Scientist: The target is a DUF1652 domain-containing protein from Pseudomonas fluorescens, and the site is a helical surface with adjoining loops.

The target sequence: MFLSALELRNIVESSFLPKRCQCTLSPDLLMTVKVYSDGETDQVDLLKTGIDAKSLNGCREINDLIATLRSDMQDRASIQTLHPDRQAL

The starting design, an 88-residue minibinder: SEERLERINRNIRRAERLLELLKERLKAKDEKKKKELSREIHEVLPNPYFFGGEEYPSDKTIKRMIELKEKFLKEAKAEKERVLREMQ

This is the structural model for those sequences.
Amino acid sequence: MFLSALELRNIVESSFLPKRCQCTLSPDLLMTVKVYSDGETDQVDLLKTGIDAKSLNGCREINDLIATLRSDMQDRASIQTLHPDRQAL
Amino acid sequence: SEERLERINRNIRRAERLLELLKERLKAKDEKKKKELSREIHEVLPNPYFFGGEEYPSDKTIKRMIELKEKFLKEAKAEKERVLREMQ
């Protein structure tokens, strides 16, 4: 395995600093990433579930995931309704 | 198991070096030293997205990275002890 769950979580959580990020990985290797807004609230800027961590076999795949998550955070979920085919994959 | 232990040890040493650099970056007052330390920190990191892609991160970002790496180090040391027990 390219990275341990511990390493992967640390990379993902570090990629959204200074924002707080919670990354969890199920035994089925399904990853959830939650990124909180800055400030004293628990407002969520991104919640992405069902990420297939089994496909993260190298640095390129991990970097692509992080880039996608950052783009999704900026798009605020509205882009997902414009690209339904990606949700089917 | 020897391969797994080697990986854990490498990750611990990298995290300890990174923490040292991060703490030095917070203490530094000189802008040239701060820039040098920020560059050294990026050389230890595995990808360009750490610090939100910033080459010269703020003190707030550095402090939060320290918190994350201290958590990682605690967890990695616990994993190391578990692996050592399995090798007995």

Colleague: All structures and binding outcomes here are computed predictions, not measurements. Each mutant is built on the best binder so far, the reference, and compared with it.

Scientist: What is the expected outcome of R7V, R64Y and E75K?

Colleague: Binding is likely much impaired, with no reliable pose. In the starting binder, Arg7 on helix 1 forms a salt bridge with target Glu7. On helix 3, Arg64 hydrogen-bonds to the backbone of target Pro18, and Glu75 rests against target Leu6. Any of the three substitutions could be responsible.

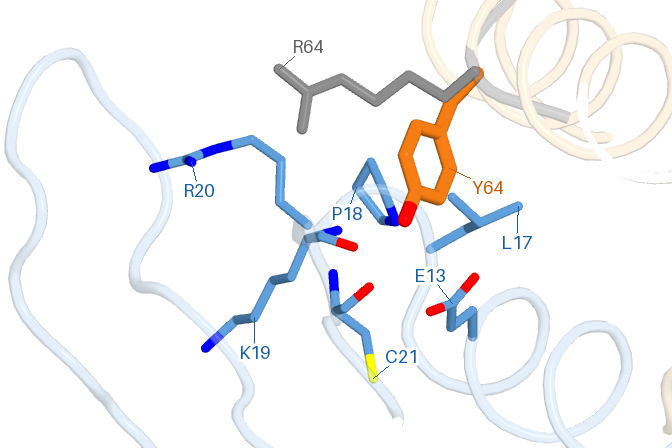
R64Y overlaid on the reference pose near target Leu17, Pro18 and Arg20, with the old side chain gray, the new orange and the target blue. Throughout, dashed lines are the polar contacts of just the one model drawn; only those that persist from model to model count as bonds in the text.

Scientist: Do R7G and G52R improve affinity?

Colleague: No, predicted affinity drops sharply, and the binder's placement is uncertain. Glycine cannot replace Arg7's bonds to target Glu7 and the Phe2 backbone. The binder's loop residue Gly52 bonds through its backbone to target Arg70, so an arginine there may also be repelled.

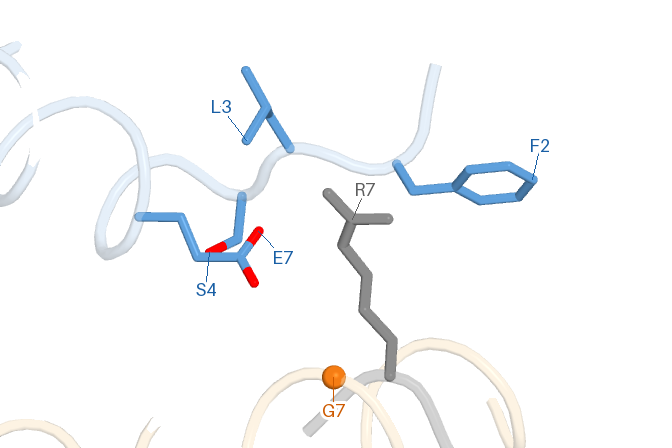
R7G beside target Phe2, Leu3 and Glu7.

Scientist: Verdict on N47F with A76V?

Colleague: Predicted beneficial, and this becomes the reference. In the binder's loop, Asn47 only grazes the target, whereas Phe47 settles against target Ile11, Cys59, Ile62 and Asn63. An aromatic ring plausibly suits this largely nonpolar patch. Binder position 76, on helix 3, hardly reaches target Leu6 either way, though neither substitution is tested alone.

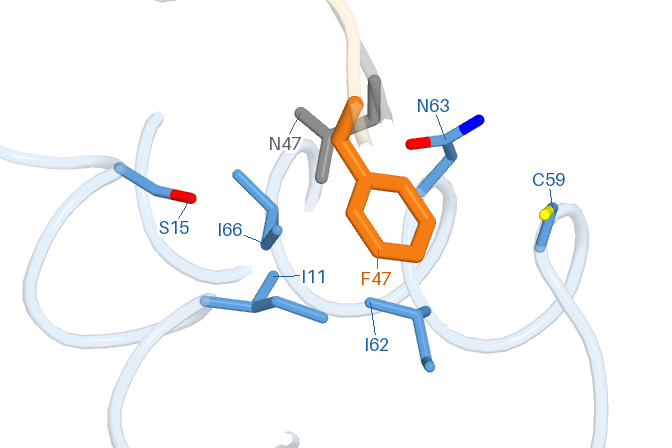
N47F among target Ile11, Cys59, Ile62 and Asn63.

Scientist: Good or bad for binding: F50Y with K60R?

Colleague: Good, by prediction, and both carry forward. In the loop, Phe50 lies against target Arg70, while Tyr50 meets target Ile11 and Ser14. On helix 3, Arg60 keeps lysine's contact with target Pro18 and restores a salt bridge to target Asp38 seen in the starting design. Binder Tyr49 also regains packing, so the benefit has several possible sources.

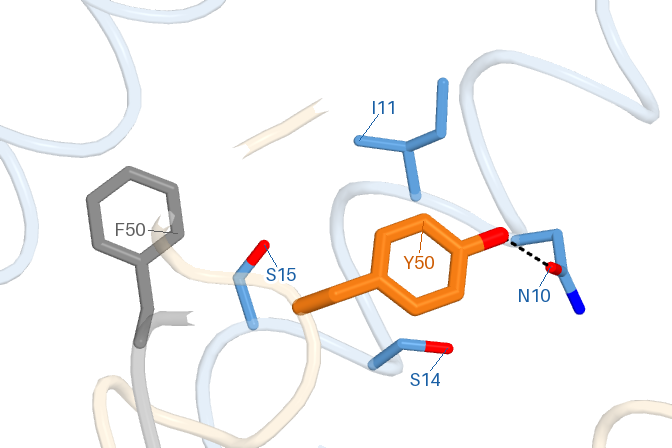
F50Y near target Ile11 and Ser14, with the old binder overlaid on the new pose.

Scientist: How should Y49I with V76L compare with the reference?

Colleague: Binding is likely impaired, so the reference stays. Binder Tyr49 covers target Ile66, Ala67 and Arg70; the smaller Ile49 meets target Ser14 instead. Binder Tyr50 and Gly52 lose contacts too, suggesting a disturbed loop. Leu76 remains at the fringe of the interface.

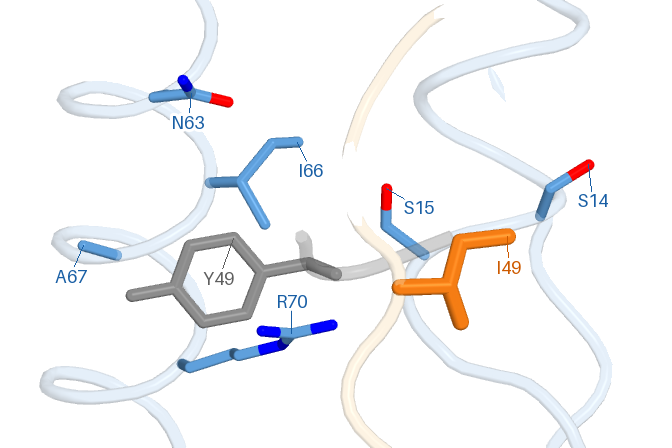
Y49I with target Ser14, Ile66, Ala67 and Arg70.

Scientist: Does Y49I improve affinity alongside L45M?

Colleague: No, modelled affinity drops. Of tyrosine's partners, Ile49 keeps only target Ile66, and binder Gly52 again loses its bond to target Arg70. Neither residue at loop position 45 makes steady contact, so reduced packing around position 49 is a plausible cause.

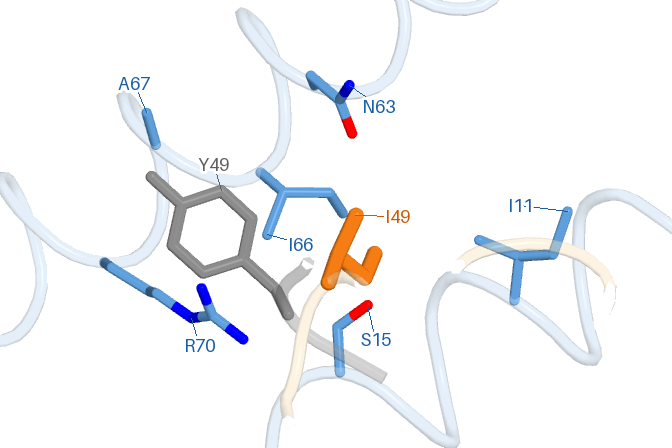
Y49I with target Asn63, Ile66, Ala67 and Arg70.

Scientist: Your verdict on M65D with V76L?

Colleague: Beneficial in the prediction, and both are kept. On helix 3, Met65 touches target Ser14 and Leu17, and Asp65 only Leu17. Binder Lys69 gains a hydrogen bond to that serine, perhaps because the shorter aspartate leaves room. Leu76 still just brushes target Leu6. The gain comes even though binder Tyr49 leaves target Ile66, Ala67 and Arg70.

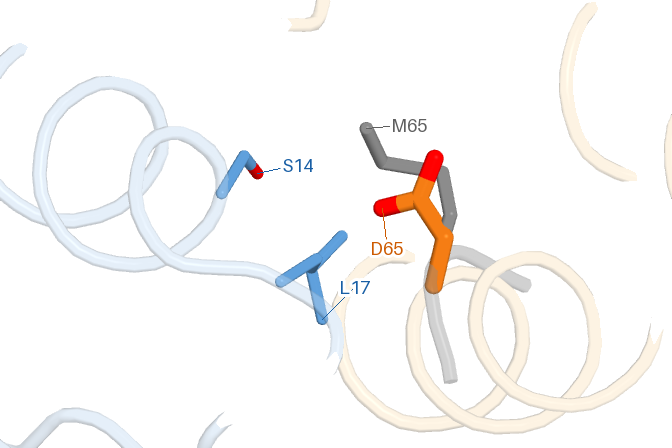
M65D beside target Ser14 and Leu17.

Scientist: Are T61F and R64W good or bad for binding?

Colleague: Bad, as modelled. On helix 3, Phe61 keeps threonine's contact with target Leu17 and adds Pro18. Trp64 leans on target Arg20 but gives up arginine's packing and backbone hydrogen bond at Pro18. The added aromatic bulk may not repay that loss.

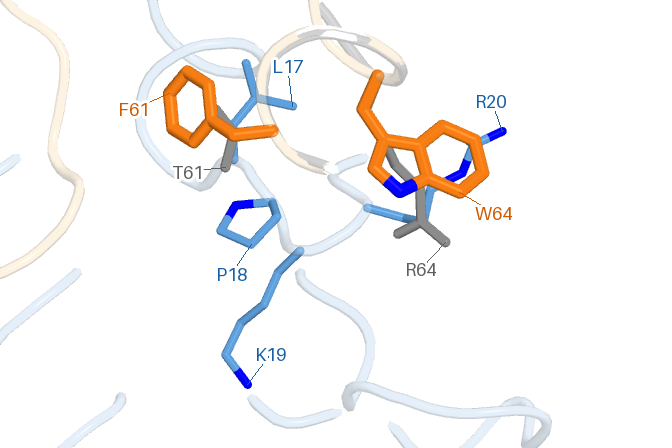
R64W and T61F near target Leu17, Pro18 and Arg20.

Scientist: What is expected of P46K with L76A?

Colleague: Likely weaker binding than the reference. Binder Pro46 skims target Ile11, Lys46 has no steady partner, and position 76 stays marginal. The contacts don't explain the drop, though proline may help shape the loop.

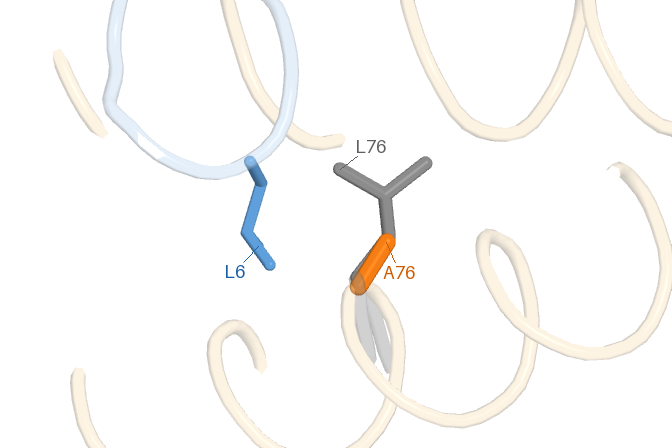
L76A beside target Leu6.

Scientist: Does affinity rise with R64A, L68F and K69H?

Colleague: No, it is predicted to fall steeply, leaving no dependable pose. Along helix 3 of the reference, Arg64 bonds to target Pro18, Leu68 nestles against target Glu13, Ser14 and Leu17, and Lys69 bonds to that serine. Alanine cannot make the first bond, phenylalanine may crowd its site, and histidine may not reach.

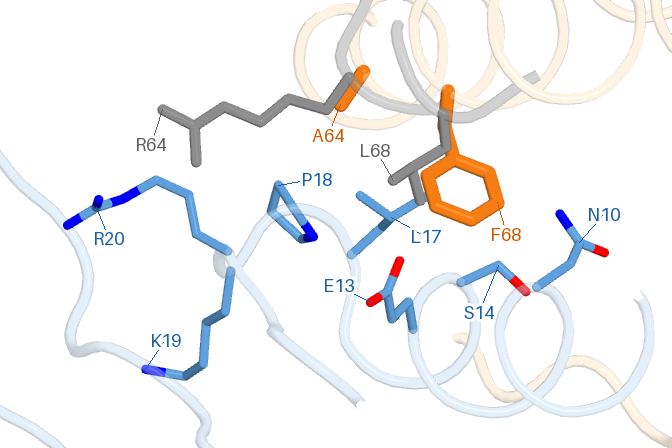
L68F and R64A near target Glu13, Ser14, Leu17 and Pro18.

Scientist: Verdict on F47K with L68F?

Colleague: Strongly detrimental by prediction, with no trustworthy placement. Lysine would bring a charge to the target patch around Ile11 and Ile62 that binder Phe47 covers. Phe68 may again be too bulky for leucine's place, but the two effects cannot be separated.

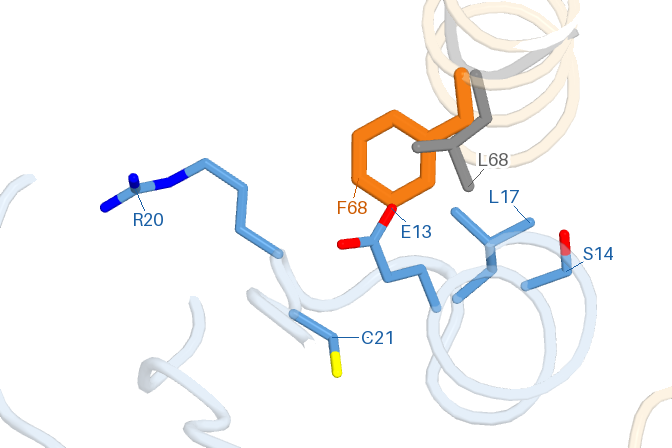
L68F overlaid on the reference pose near target Glu13, Ser14 and Leu17.

Scientist: Good or bad: T61E with K69R?

Colleague: Very bad for predicted binding. Binder position 61 trades target Leu17 for Pro18, putting a carboxylate against a nonpolar ring. Arg69 hydrogen-bonds to target Asn10 but loses lysine's bond to Ser14. Either could hurt, although such modest shifts don't fully explain so large a drop.

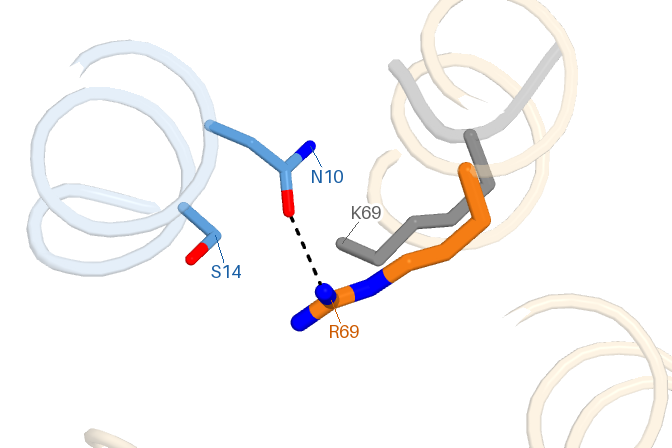
K69R beside target Asn10 and Ser14.

Scientist: What is the outlook for N11R with E75S?

Colleague: Binding is likely far weaker, and the pose is unresolved. Asn11 on helix 1 hydrogen-bonds to target Glu7, and arginine may be too long for that spot despite its complementary charge. Serine at binder position 75 would offer target Leu6 less surface than glutamate does.

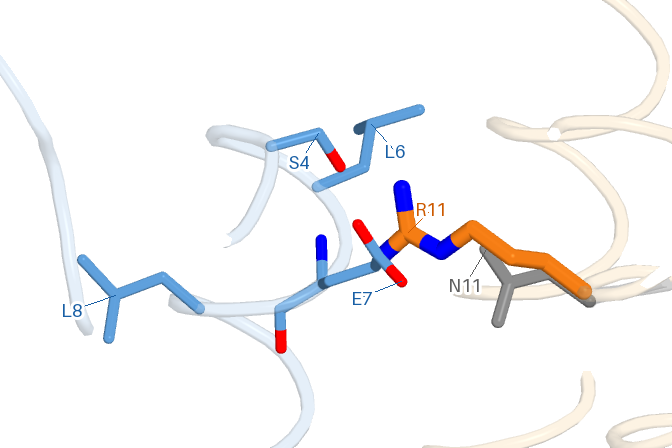
N11R overlaid on the reference pose near target Leu6 and Glu7.

Scientist: Do R7Q, L68V and E75K improve affinity?

Colleague: No, computed affinity drops greatly, and no clear pose emerges. Glutamine lacks Arg7's charge for pairing with target Glu7, valine has less reach than Leu68 toward target Leu17, and Lys75 would put a positive charge near target Arg9. Each is a possible cause.

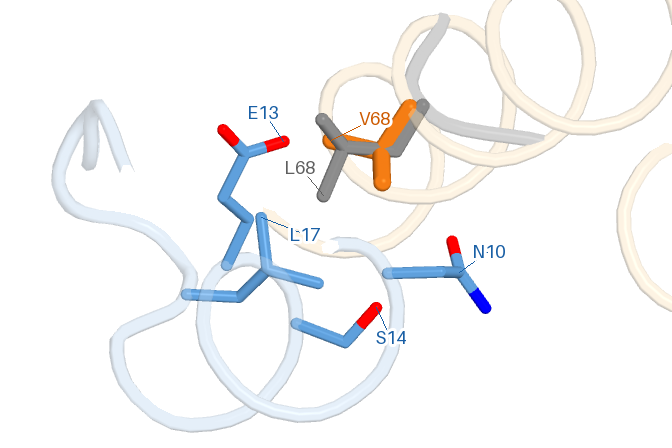
L68V overlaid on the reference pose near target Glu13, Ser14 and Leu17.

Scientist: And the verdict on L68E with F72M?

Colleague: Predicted to be severely detrimental. Glu68 holds none of leucine's contacts, perhaps because target Glu13 repels it. Phe72, also on helix 3, spans target Leu6, Glu7 and Asn10, while Met72 retains only Asn10. The binder shifts, and its Arg60 and Thr61 lose their contacts too.

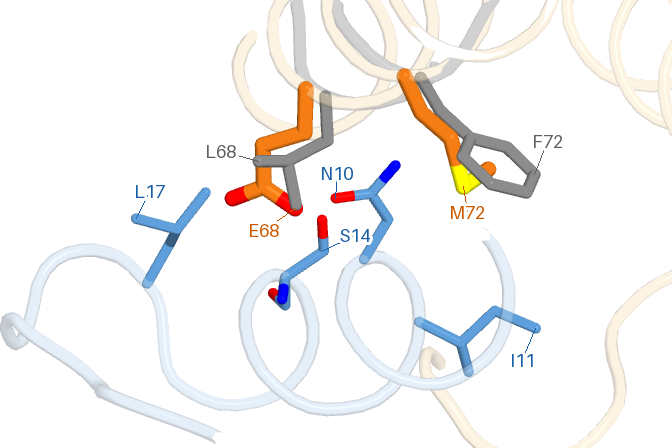
F72M and L68E near target Asn10, Ser14 and Leu17, with the old binder overlaid on the new pose.

Scientist: Good or bad for binding: Y49I, R60F and K71R?

Colleague: Good, the model predicts, and all three are kept. Phe60 stays against target Pro18 without the Asp38 salt bridge. Arg71 on helix 3 keeps lysine's salt bridge to target Glu13, despite lying near target Arg9. Ile49 makes only glancing contacts, but binder Tyr50 gains a backbone-to-backbone hydrogen bond with target Ser14.

In the reference, Tyr49 has already moved from the target's Ile66 patch to Leu17, which may make it cheaper to replace than before. No single substitution can take the credit.

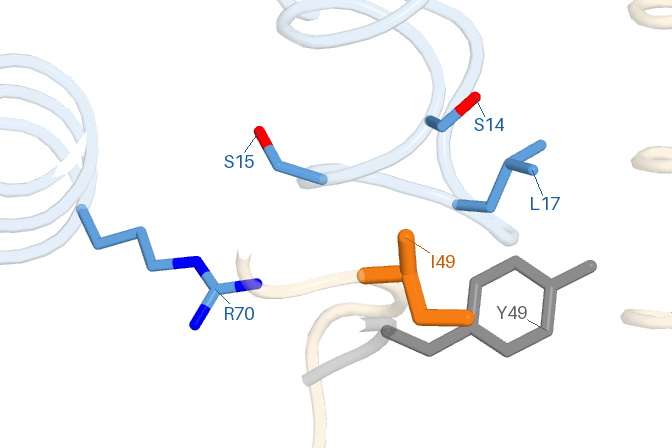
Y49I among target Ser14, Ser15, Leu17 and Arg70.

Scientist: Which design is best overall?

Colleague: That last mutant, predicted to bind far better than the start, with a confidently modelled interface. It carries N47F, Y49I, F50Y, K60F, M65D, K71R and A76L.

Its sequence: SEERLERINRNIRRAERLLELLKERLKAKDEKKKKELSREIHEVLPFPIYFGGEEYPSDFTIKRDIELKERFLKELKAEKERVLREMQ

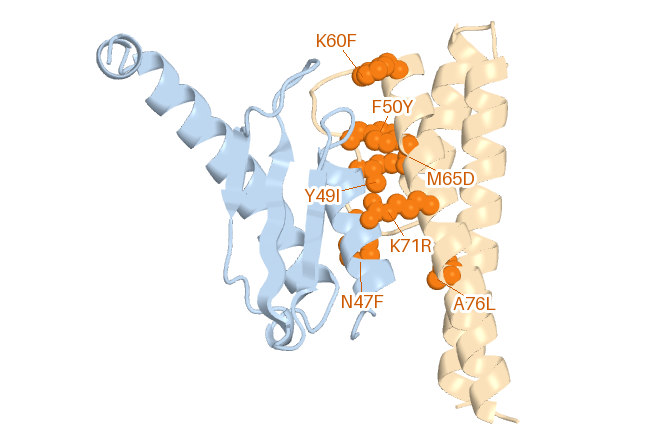
The final complex, with the target pale blue, the binder pale orange and side chains that differ from the start as orange spheres.

Scientist: What does this target want from a binder?

Colleague: The substitutions come in groups, so individual roles are inferred. In the binder's loop, the predictions favor aromatics: Phe47 on target Ile11, Cys59 and Ile62, Tyr50 on target Leu17, and the unvaried Phe51 against target Phe16 and Met73. On helix 1, they favor positive Arg7 and the short hydrogen-bonding Asn11, both facing target Glu7.

On helix 3, they favor nonpolar Leu68 and Phe72 against the target stretch from Leu6 to Leu17. Around these sit long basic side chains, with Arg64, Lys69 and Arg71 reaching the target's Pro18 backbone, Ser14 and Glu13 respectively.

They disfavor mutants that put charge at binder positions 47, 61 or 68, resize Leu68, or remove Arg7 or Arg64. What suits position 49 appears to depend on the rest of the design.